# Mutations in a minibinder against plant Mediator subunit 18

The target is Mediator of RNA polymerase II transcription subunit 18 from land plants (Embryophyta).

Target sequence: MECIVQGILETQYVDALEVLLQGLCGGLRETLKVHEFYLKSGNNMGSVSSELNLCCSLSGPQPVWTVRHVGGPMRGAASDQLSALVRSIFEADISNNGLRFLYALGYKLDYEILRTGFSFCFQRVVPITVKVSCICRLPKLHAIDEAVPVTPTLYLVEVFAPASADNYAEVVAAISSFAEFLAPLLHLSKPGVFTGVVPTAATAAASLISRAALK

Starting binder sequence: AEKVIRVLAEVSKNIPDAEQRASKRPGYRRAVREKYGAGDEELMRLFDRIMDEVEREAEERERRAQ

All structures are computed, and each effect comes from comparing predicted interfaces, not from measurement.

1. The first variant changes Lys3 to Met in the binder's first helix, where the lysine has no stable contact with the target. It is predicted to bind far better than the starting design and becomes the current lead. Met3 rests against target Tyr13. Elsewhere, binder Asn14 gains contacts with target Ala183 and Pro184, and binder Lys24 comes near the similarly charged target Arg124. A flexible, nonpolar side chain probably suits the tyrosine ring, although the distant changes suggest that the binder also settles differently as a whole.

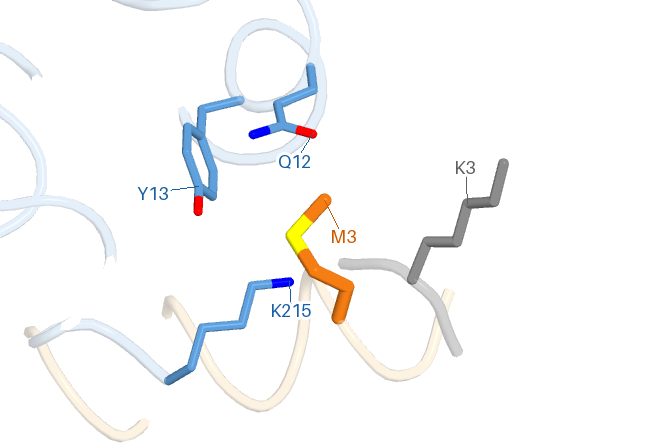
Lys3 to Met beside target Gln12, Tyr13 and Lys215, with the old side chain in gray, the new one in orange and target residues in blue. Throughout, dashed lines are the polar contacts of just the one model drawn; the text counts only contacts that most of the models share.

2. Val4 to Asn and Glu10 to Asp are made together in the first helix. Val4 sits against target Asp15, Ala16 and Val19, while Glu10 only grazes target Pro184. The pair is predicted to be very harmful. The binder can no longer be placed reliably on the target, so new contacts cannot be assigned. A polar amide may fit poorly against the alanine and valine, but the two mutations are not separated.

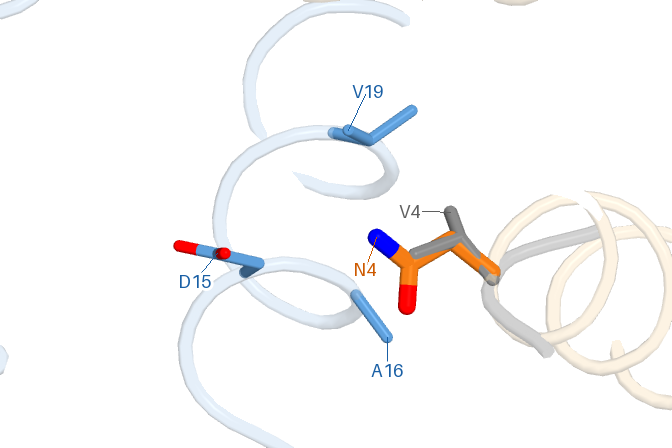
Val4 to Asn, with target Asp15, Ala16 and Val19.

3. This variant combines Asn14 to Gly, at the end of the first helix, with Tyr28 to Phe in the second. Asn14 touches target loop residues Ala183 and Pro184, and Tyr28 lies on target Leu20, Gly23 and Leu24. Predicted binding is far worse than for the current lead. Phe28 keeps the same partners, but Gly14 makes no lasting contact, and binder Gln20 leaves target Phe181. The lost loop contact is a plausible cause, though removal of the tyrosine hydroxyl could also contribute.

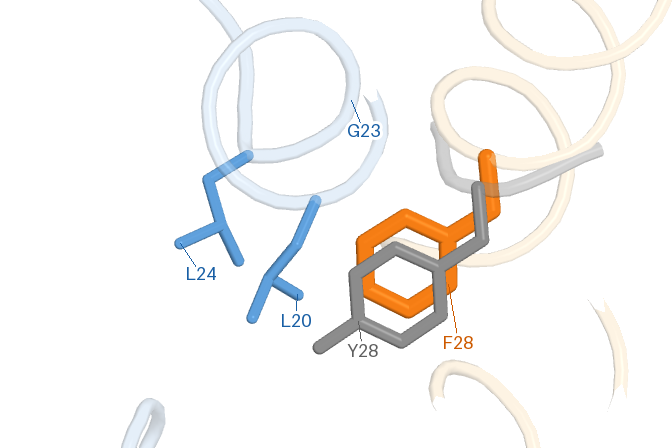
Tyr28 to Phe, with target Leu20, Gly23 and Leu24.

4. Asn14 to Leu is paired with Glu34 to Arg. The asparagine meets target Ala183 and Pro184, and the glutamate, in the second helix, lightly brushes target Gln22. The variant is predicted to bind much worse. No dependable bound arrangement emerges, leaving it unclear whether the branched nonpolar group at the loop, the charge reversal or both are responsible.

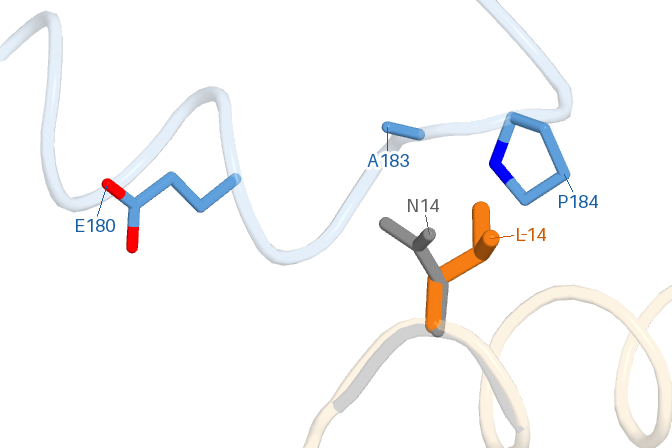
Asn14 to Leu, overlaid on the current lead's pose, with target Glu180, Ala183 and Pro184.

5. Lys24 to Tyr replaces a second-helix residue that contacts target Leu24 and Phe181 and lies near the positive charge of target Arg124. The mutation is predicted to be strongly harmful. Tyr24 keeps both nonpolar partners and removes the pairing of like charges. However, binder Asn14 loses target Ala183 and binder Gln20 loses target Phe181, while binder Val11 picks up target Phe181 and Pro184. The bulky ring appears to shift the binder, at a cost that outweighs any relief of repulsion.

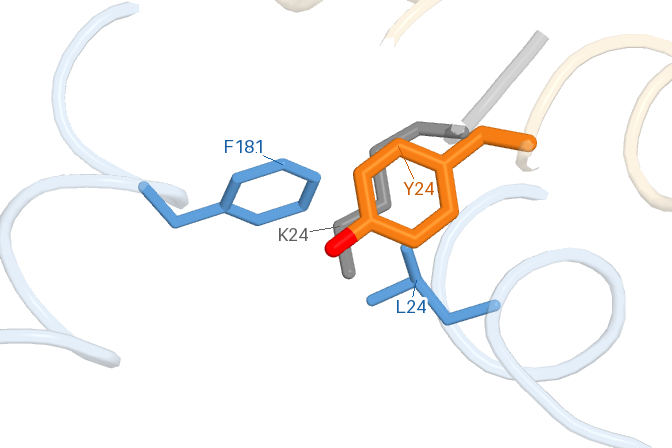
Lys24 to Tyr, with target Leu24 and Phe181.

6. Leu8 to Val shortens a first-helix side chain that leans on target Leu20. This variant is predicted to bind far worse than the current lead, and its position on the target is uncertain. Valine has less reach than leucine and branches next to the backbone, which is less favorable in a helix. Either property could weaken this hydrophobic contact.

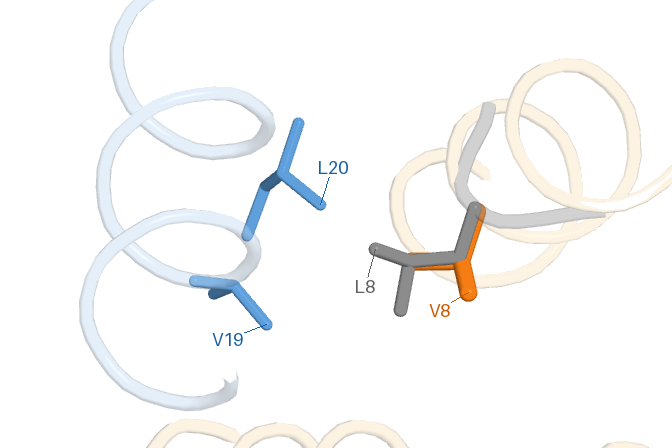
Leu8 to Val, overlaid on the current lead's pose, with target Val19 and Leu20.

7. Arg6 to Leu alters a first-helix position with no consistent target contact. The change is predicted to be very harmful, and no trustworthy complex is obtained. Interface contacts do not explain the result. The arginine might support the binder's own fold or help keep its outer face polar.

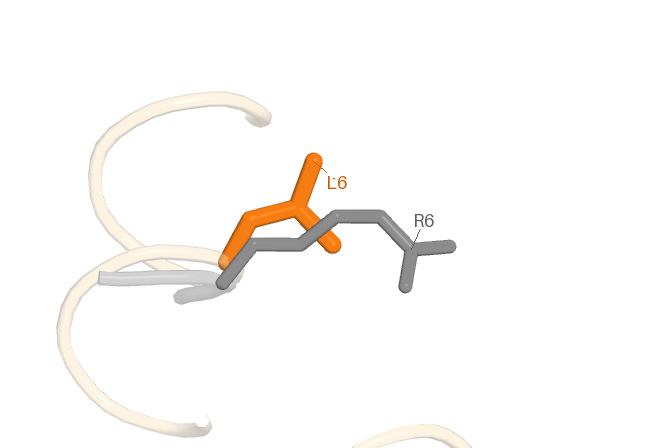
Arg6 to Leu, with no target residue near enough to be drawn.

8. Met3 to Lys restores the starting residue, this time alongside Glu34 to Ala. Met3 contacts target Tyr13, and Glu34 has only a marginal contact with target Gln22. Together the mutations are predicted to be harmless but of no clear benefit, so the current lead is retained. Lys3 now lies against Tyr13 and forms a hydrogen bond with target Gln12, while Ala34 has no regular partner. Lysine may be able to stand in for methionine when its chain reaches the ring, although a compensating effect of Ala34 cannot be excluded.

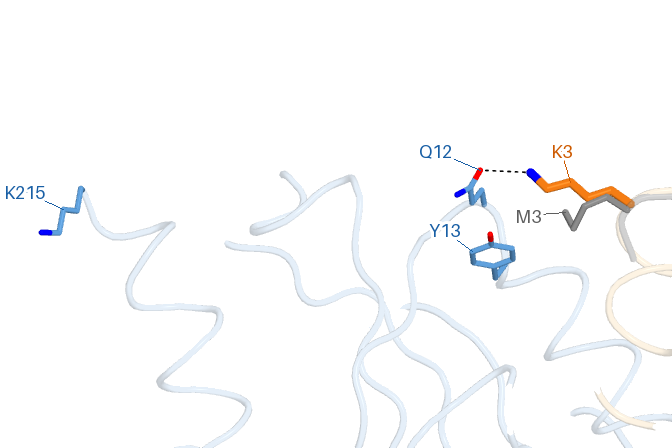
Met3 to Lys, with target Gln12, Tyr13 and Lys215.

9. Met3 to Tyr puts an aromatic ring at the position that touches target Tyr13. The variant is predicted to bind worse. Tyr3 still meets Tyr13, so the contact alone does not account for the difference. A rigid ring probably adapts to this site less easily than a slender, flexible chain.

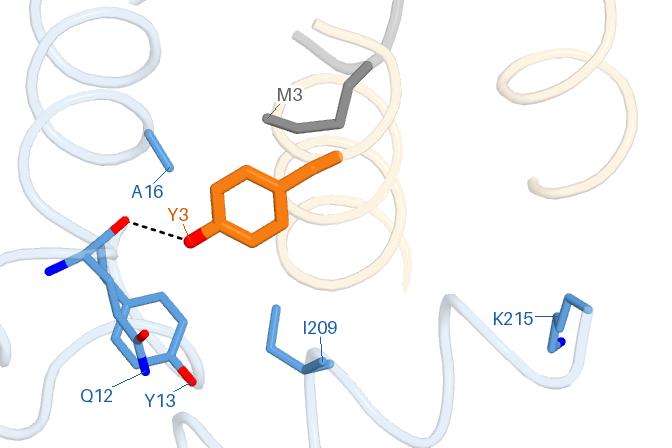
Met3 to Tyr, with target Gln12, Tyr13, Ala16, Ile209 and Lys215.

10. Val7 to Met lengthens a first-helix residue nestled among target Tyr13, Ala16 and Leu185. The mutation is predicted to be harmful. Met7 retains Ala16 and Leu185 but loses Tyr13, which suggests that compact valine better fits the space between the target's helix and loop.

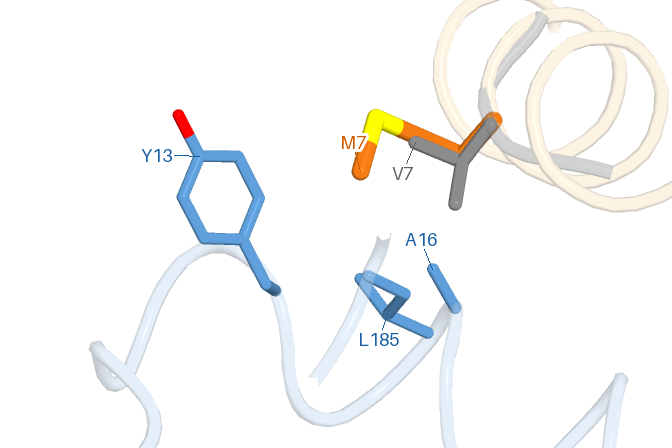
Val7 to Met, with target Tyr13, Ala16 and Leu185.

11. Leu8 to Ile changes the branching of the side chain that contacts target Leu20. Binding is predicted to be worse than for the current lead. Ile8 loses Leu20 and only skims target Val19. Isoleucine and valine both branch beside the backbone, so the position seems to depend on leucine's shape as well as its hydrophobicity.

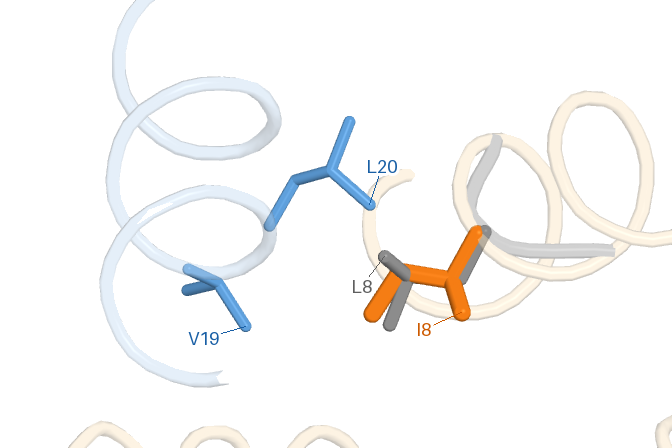
Leu8 to Ile, with target Val19 and Leu20.

12. Val4 to Leu and Glu34 to Trp enlarge one residue in each of the first two helices. Val4 adjoins target Asp15, Ala16 and Val19, whereas Glu34 scarcely reaches target Gln22. The combination is predicted to be highly harmful, with no well-defined binding mode. Leucine may crowd the close approach to the target helix, but the tryptophan could also be at fault.

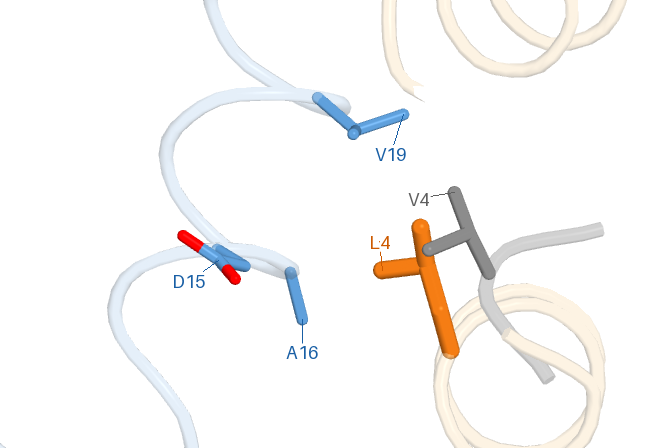
Val4 to Leu, with target Asp15, Ala16 and Val19.

13. Val4 to Asn is combined here with Asn14 to Tyr. The valine contacts target Asp15, Ala16 and Val19, and Asn14 contacts target Ala183 and Pro184. This variant is predicted to bind far worse, and it cannot be positioned with confidence. Both variants carrying Asn4 fare badly, consistent with a need for a small nonpolar residue, though neither tests that mutation alone.

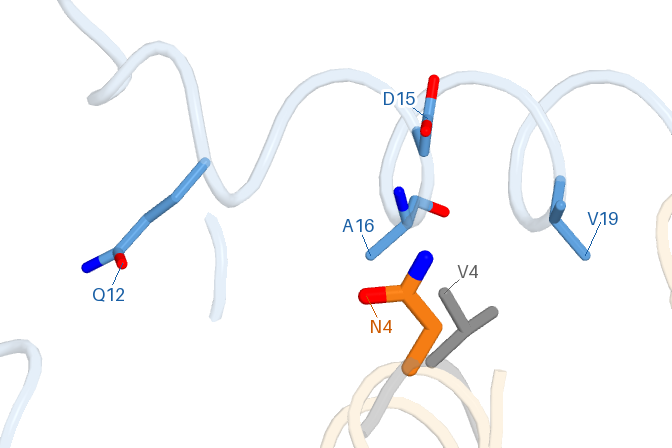
Val4 to Asn, overlaid on the current lead's pose, with target Gln12, Asp15, Ala16 and Val19.

14. Met3 to Asn accompanies Tyr28 to Asp. Met3 rests on target Tyr13, and Tyr28 covers target Leu20, Gly23 and Leu24. The two mutations are predicted to be very harmful, and the modelled complex is too uncertain to interpret. Glycine's lack of a side chain leaves room for a ring to lie between the leucines, and a short, charged aspartate is probably a poor substitute there. Its effect cannot be distinguished from that of Asn3.

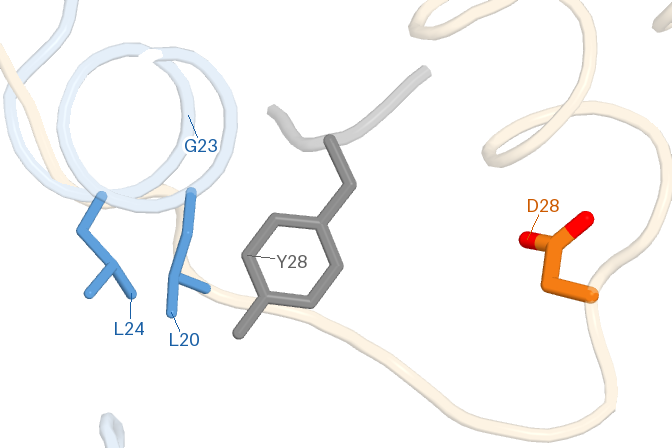
Tyr28 to Asp, overlaid on the current lead's pose, with target Leu20, Gly23 and Leu24.

15. Gln20 to Ile changes a residue in the binder's second helix that touches target Phe181. The mutation is predicted to be helpful, and this variant, carrying Met3 and Ile20, becomes the current lead. Ile20 contacts the same phenylalanine. The gain probably comes from presenting a fully nonpolar surface to the ring in place of a polar amide.

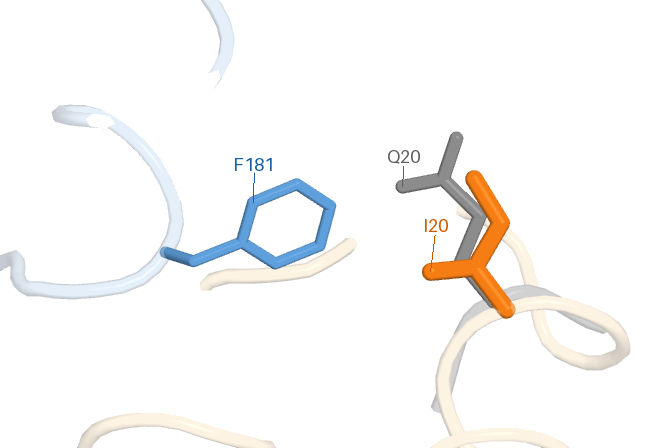
Gln20 to Ile, with target Phe181.

16. Lys24 to Asn shortens and neutralizes the binder side chain that lies on target Leu24 and Phe181, close to target Arg124. The variant is predicted to bind worse than the current lead. The like charges no longer meet, but Asn24 makes only glancing contact with the leucine and phenylalanine. In this background, the lost packing seems to cost more than removing the charge gains.

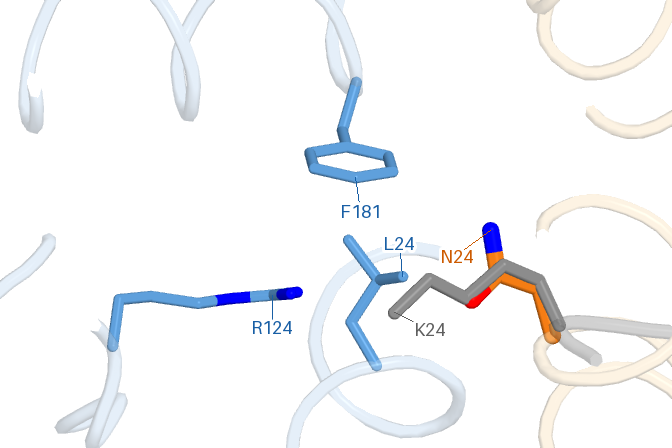
Lys24 to Asn, with target Leu24, Arg124 and Phe181.

17. Lys24 to Asn is made together with Val32 to Leu, also in the second helix. Lys24 contacts target Leu24 and Phe181 near target Arg124, and Val32 just brushes target Val19. The pair is predicted to bind better, and both mutations enter the current lead. Asn24 now sits against Phe181 without placing a positive charge near Arg124, while Leu32 still only grazes Val19. Since Asn24 alone is predicted to be harmful, Leu32 makes the difference, although its own contacts do not show why. It may adjust the seating of the helix, but it is not tested without Asn24.

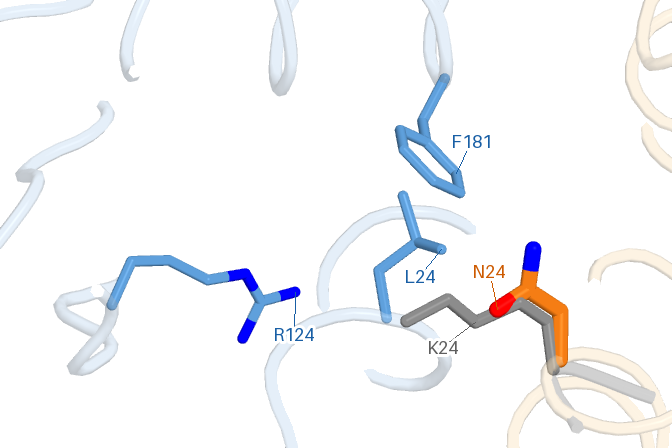
Lys24 to Asn in the variant that also carries Val32 to Leu, with target Leu24, Arg124 and Phe181.

The best design overall is variant 17, which is predicted to bind far better than the starting design and has a confidently modelled interface. It carries Lys3 to Met, Gln20 to Ile, Lys24 to Asn and Val32 to Leu.

Final binder sequence: AEMVIRVLAEVSKNIPDAEIRASNRPGYRRALREKYGAGDEELMRLFDRIMDEVEREAEERERRAQ

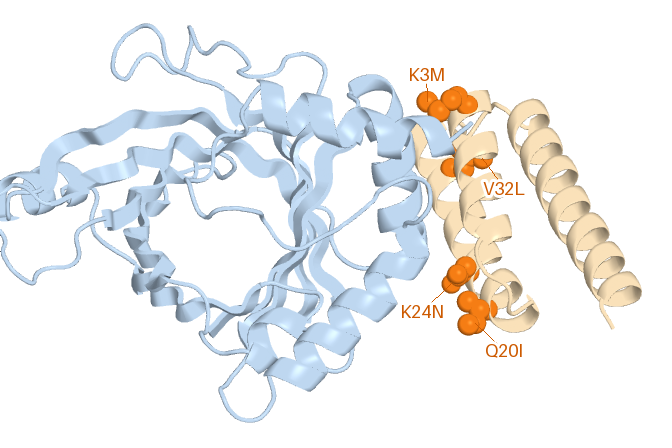
The final complex, with the target in pale blue, the binder in pale orange and the side chains that differ from the start as orange spheres.

The predictions favor a binder that covers two largely nonpolar stretches of the target, Tyr13 to Leu24 and Phe181 to Leu185, with closely fitted side chains. On the binder's first helix, they favor a flexible chain such as Met3 against target Tyr13, compact valines at positions 4 and 7 around target Ala16, and Leu8 on target Leu20, which binder Val11 also touches. Binder Asn14 meets the target loop at Ala183 and Pro184. The evidence for keeping Val4, Asn14 and Tyr28 comes only from paired mutations.

On the second helix, the predictions favor nonpolar Ile20 against target Phe181, which binder Ile15 also contacts, and the ring of Tyr28 over target Leu20, Gly23 and Leu24. Small, neutral Asn24 is favored only in company with Leu32. Binder Ala31 lies against target Val19 and Gln22, and binder Lys35 forms salt bridges with target Asp15 and Glu18, though neither position is varied.

The predictions argue against tyrosine at binder position 3 or 24, methionine at 7, and valine or isoleucine at 8. With less certainty, they also disfavor a polar or larger residue at 4 and an acidic one at 28. Added hydrophobicity is not enough by itself, and leucine in place of binder Arg6 is strongly disfavored even though the arginine has no stable contact with the target.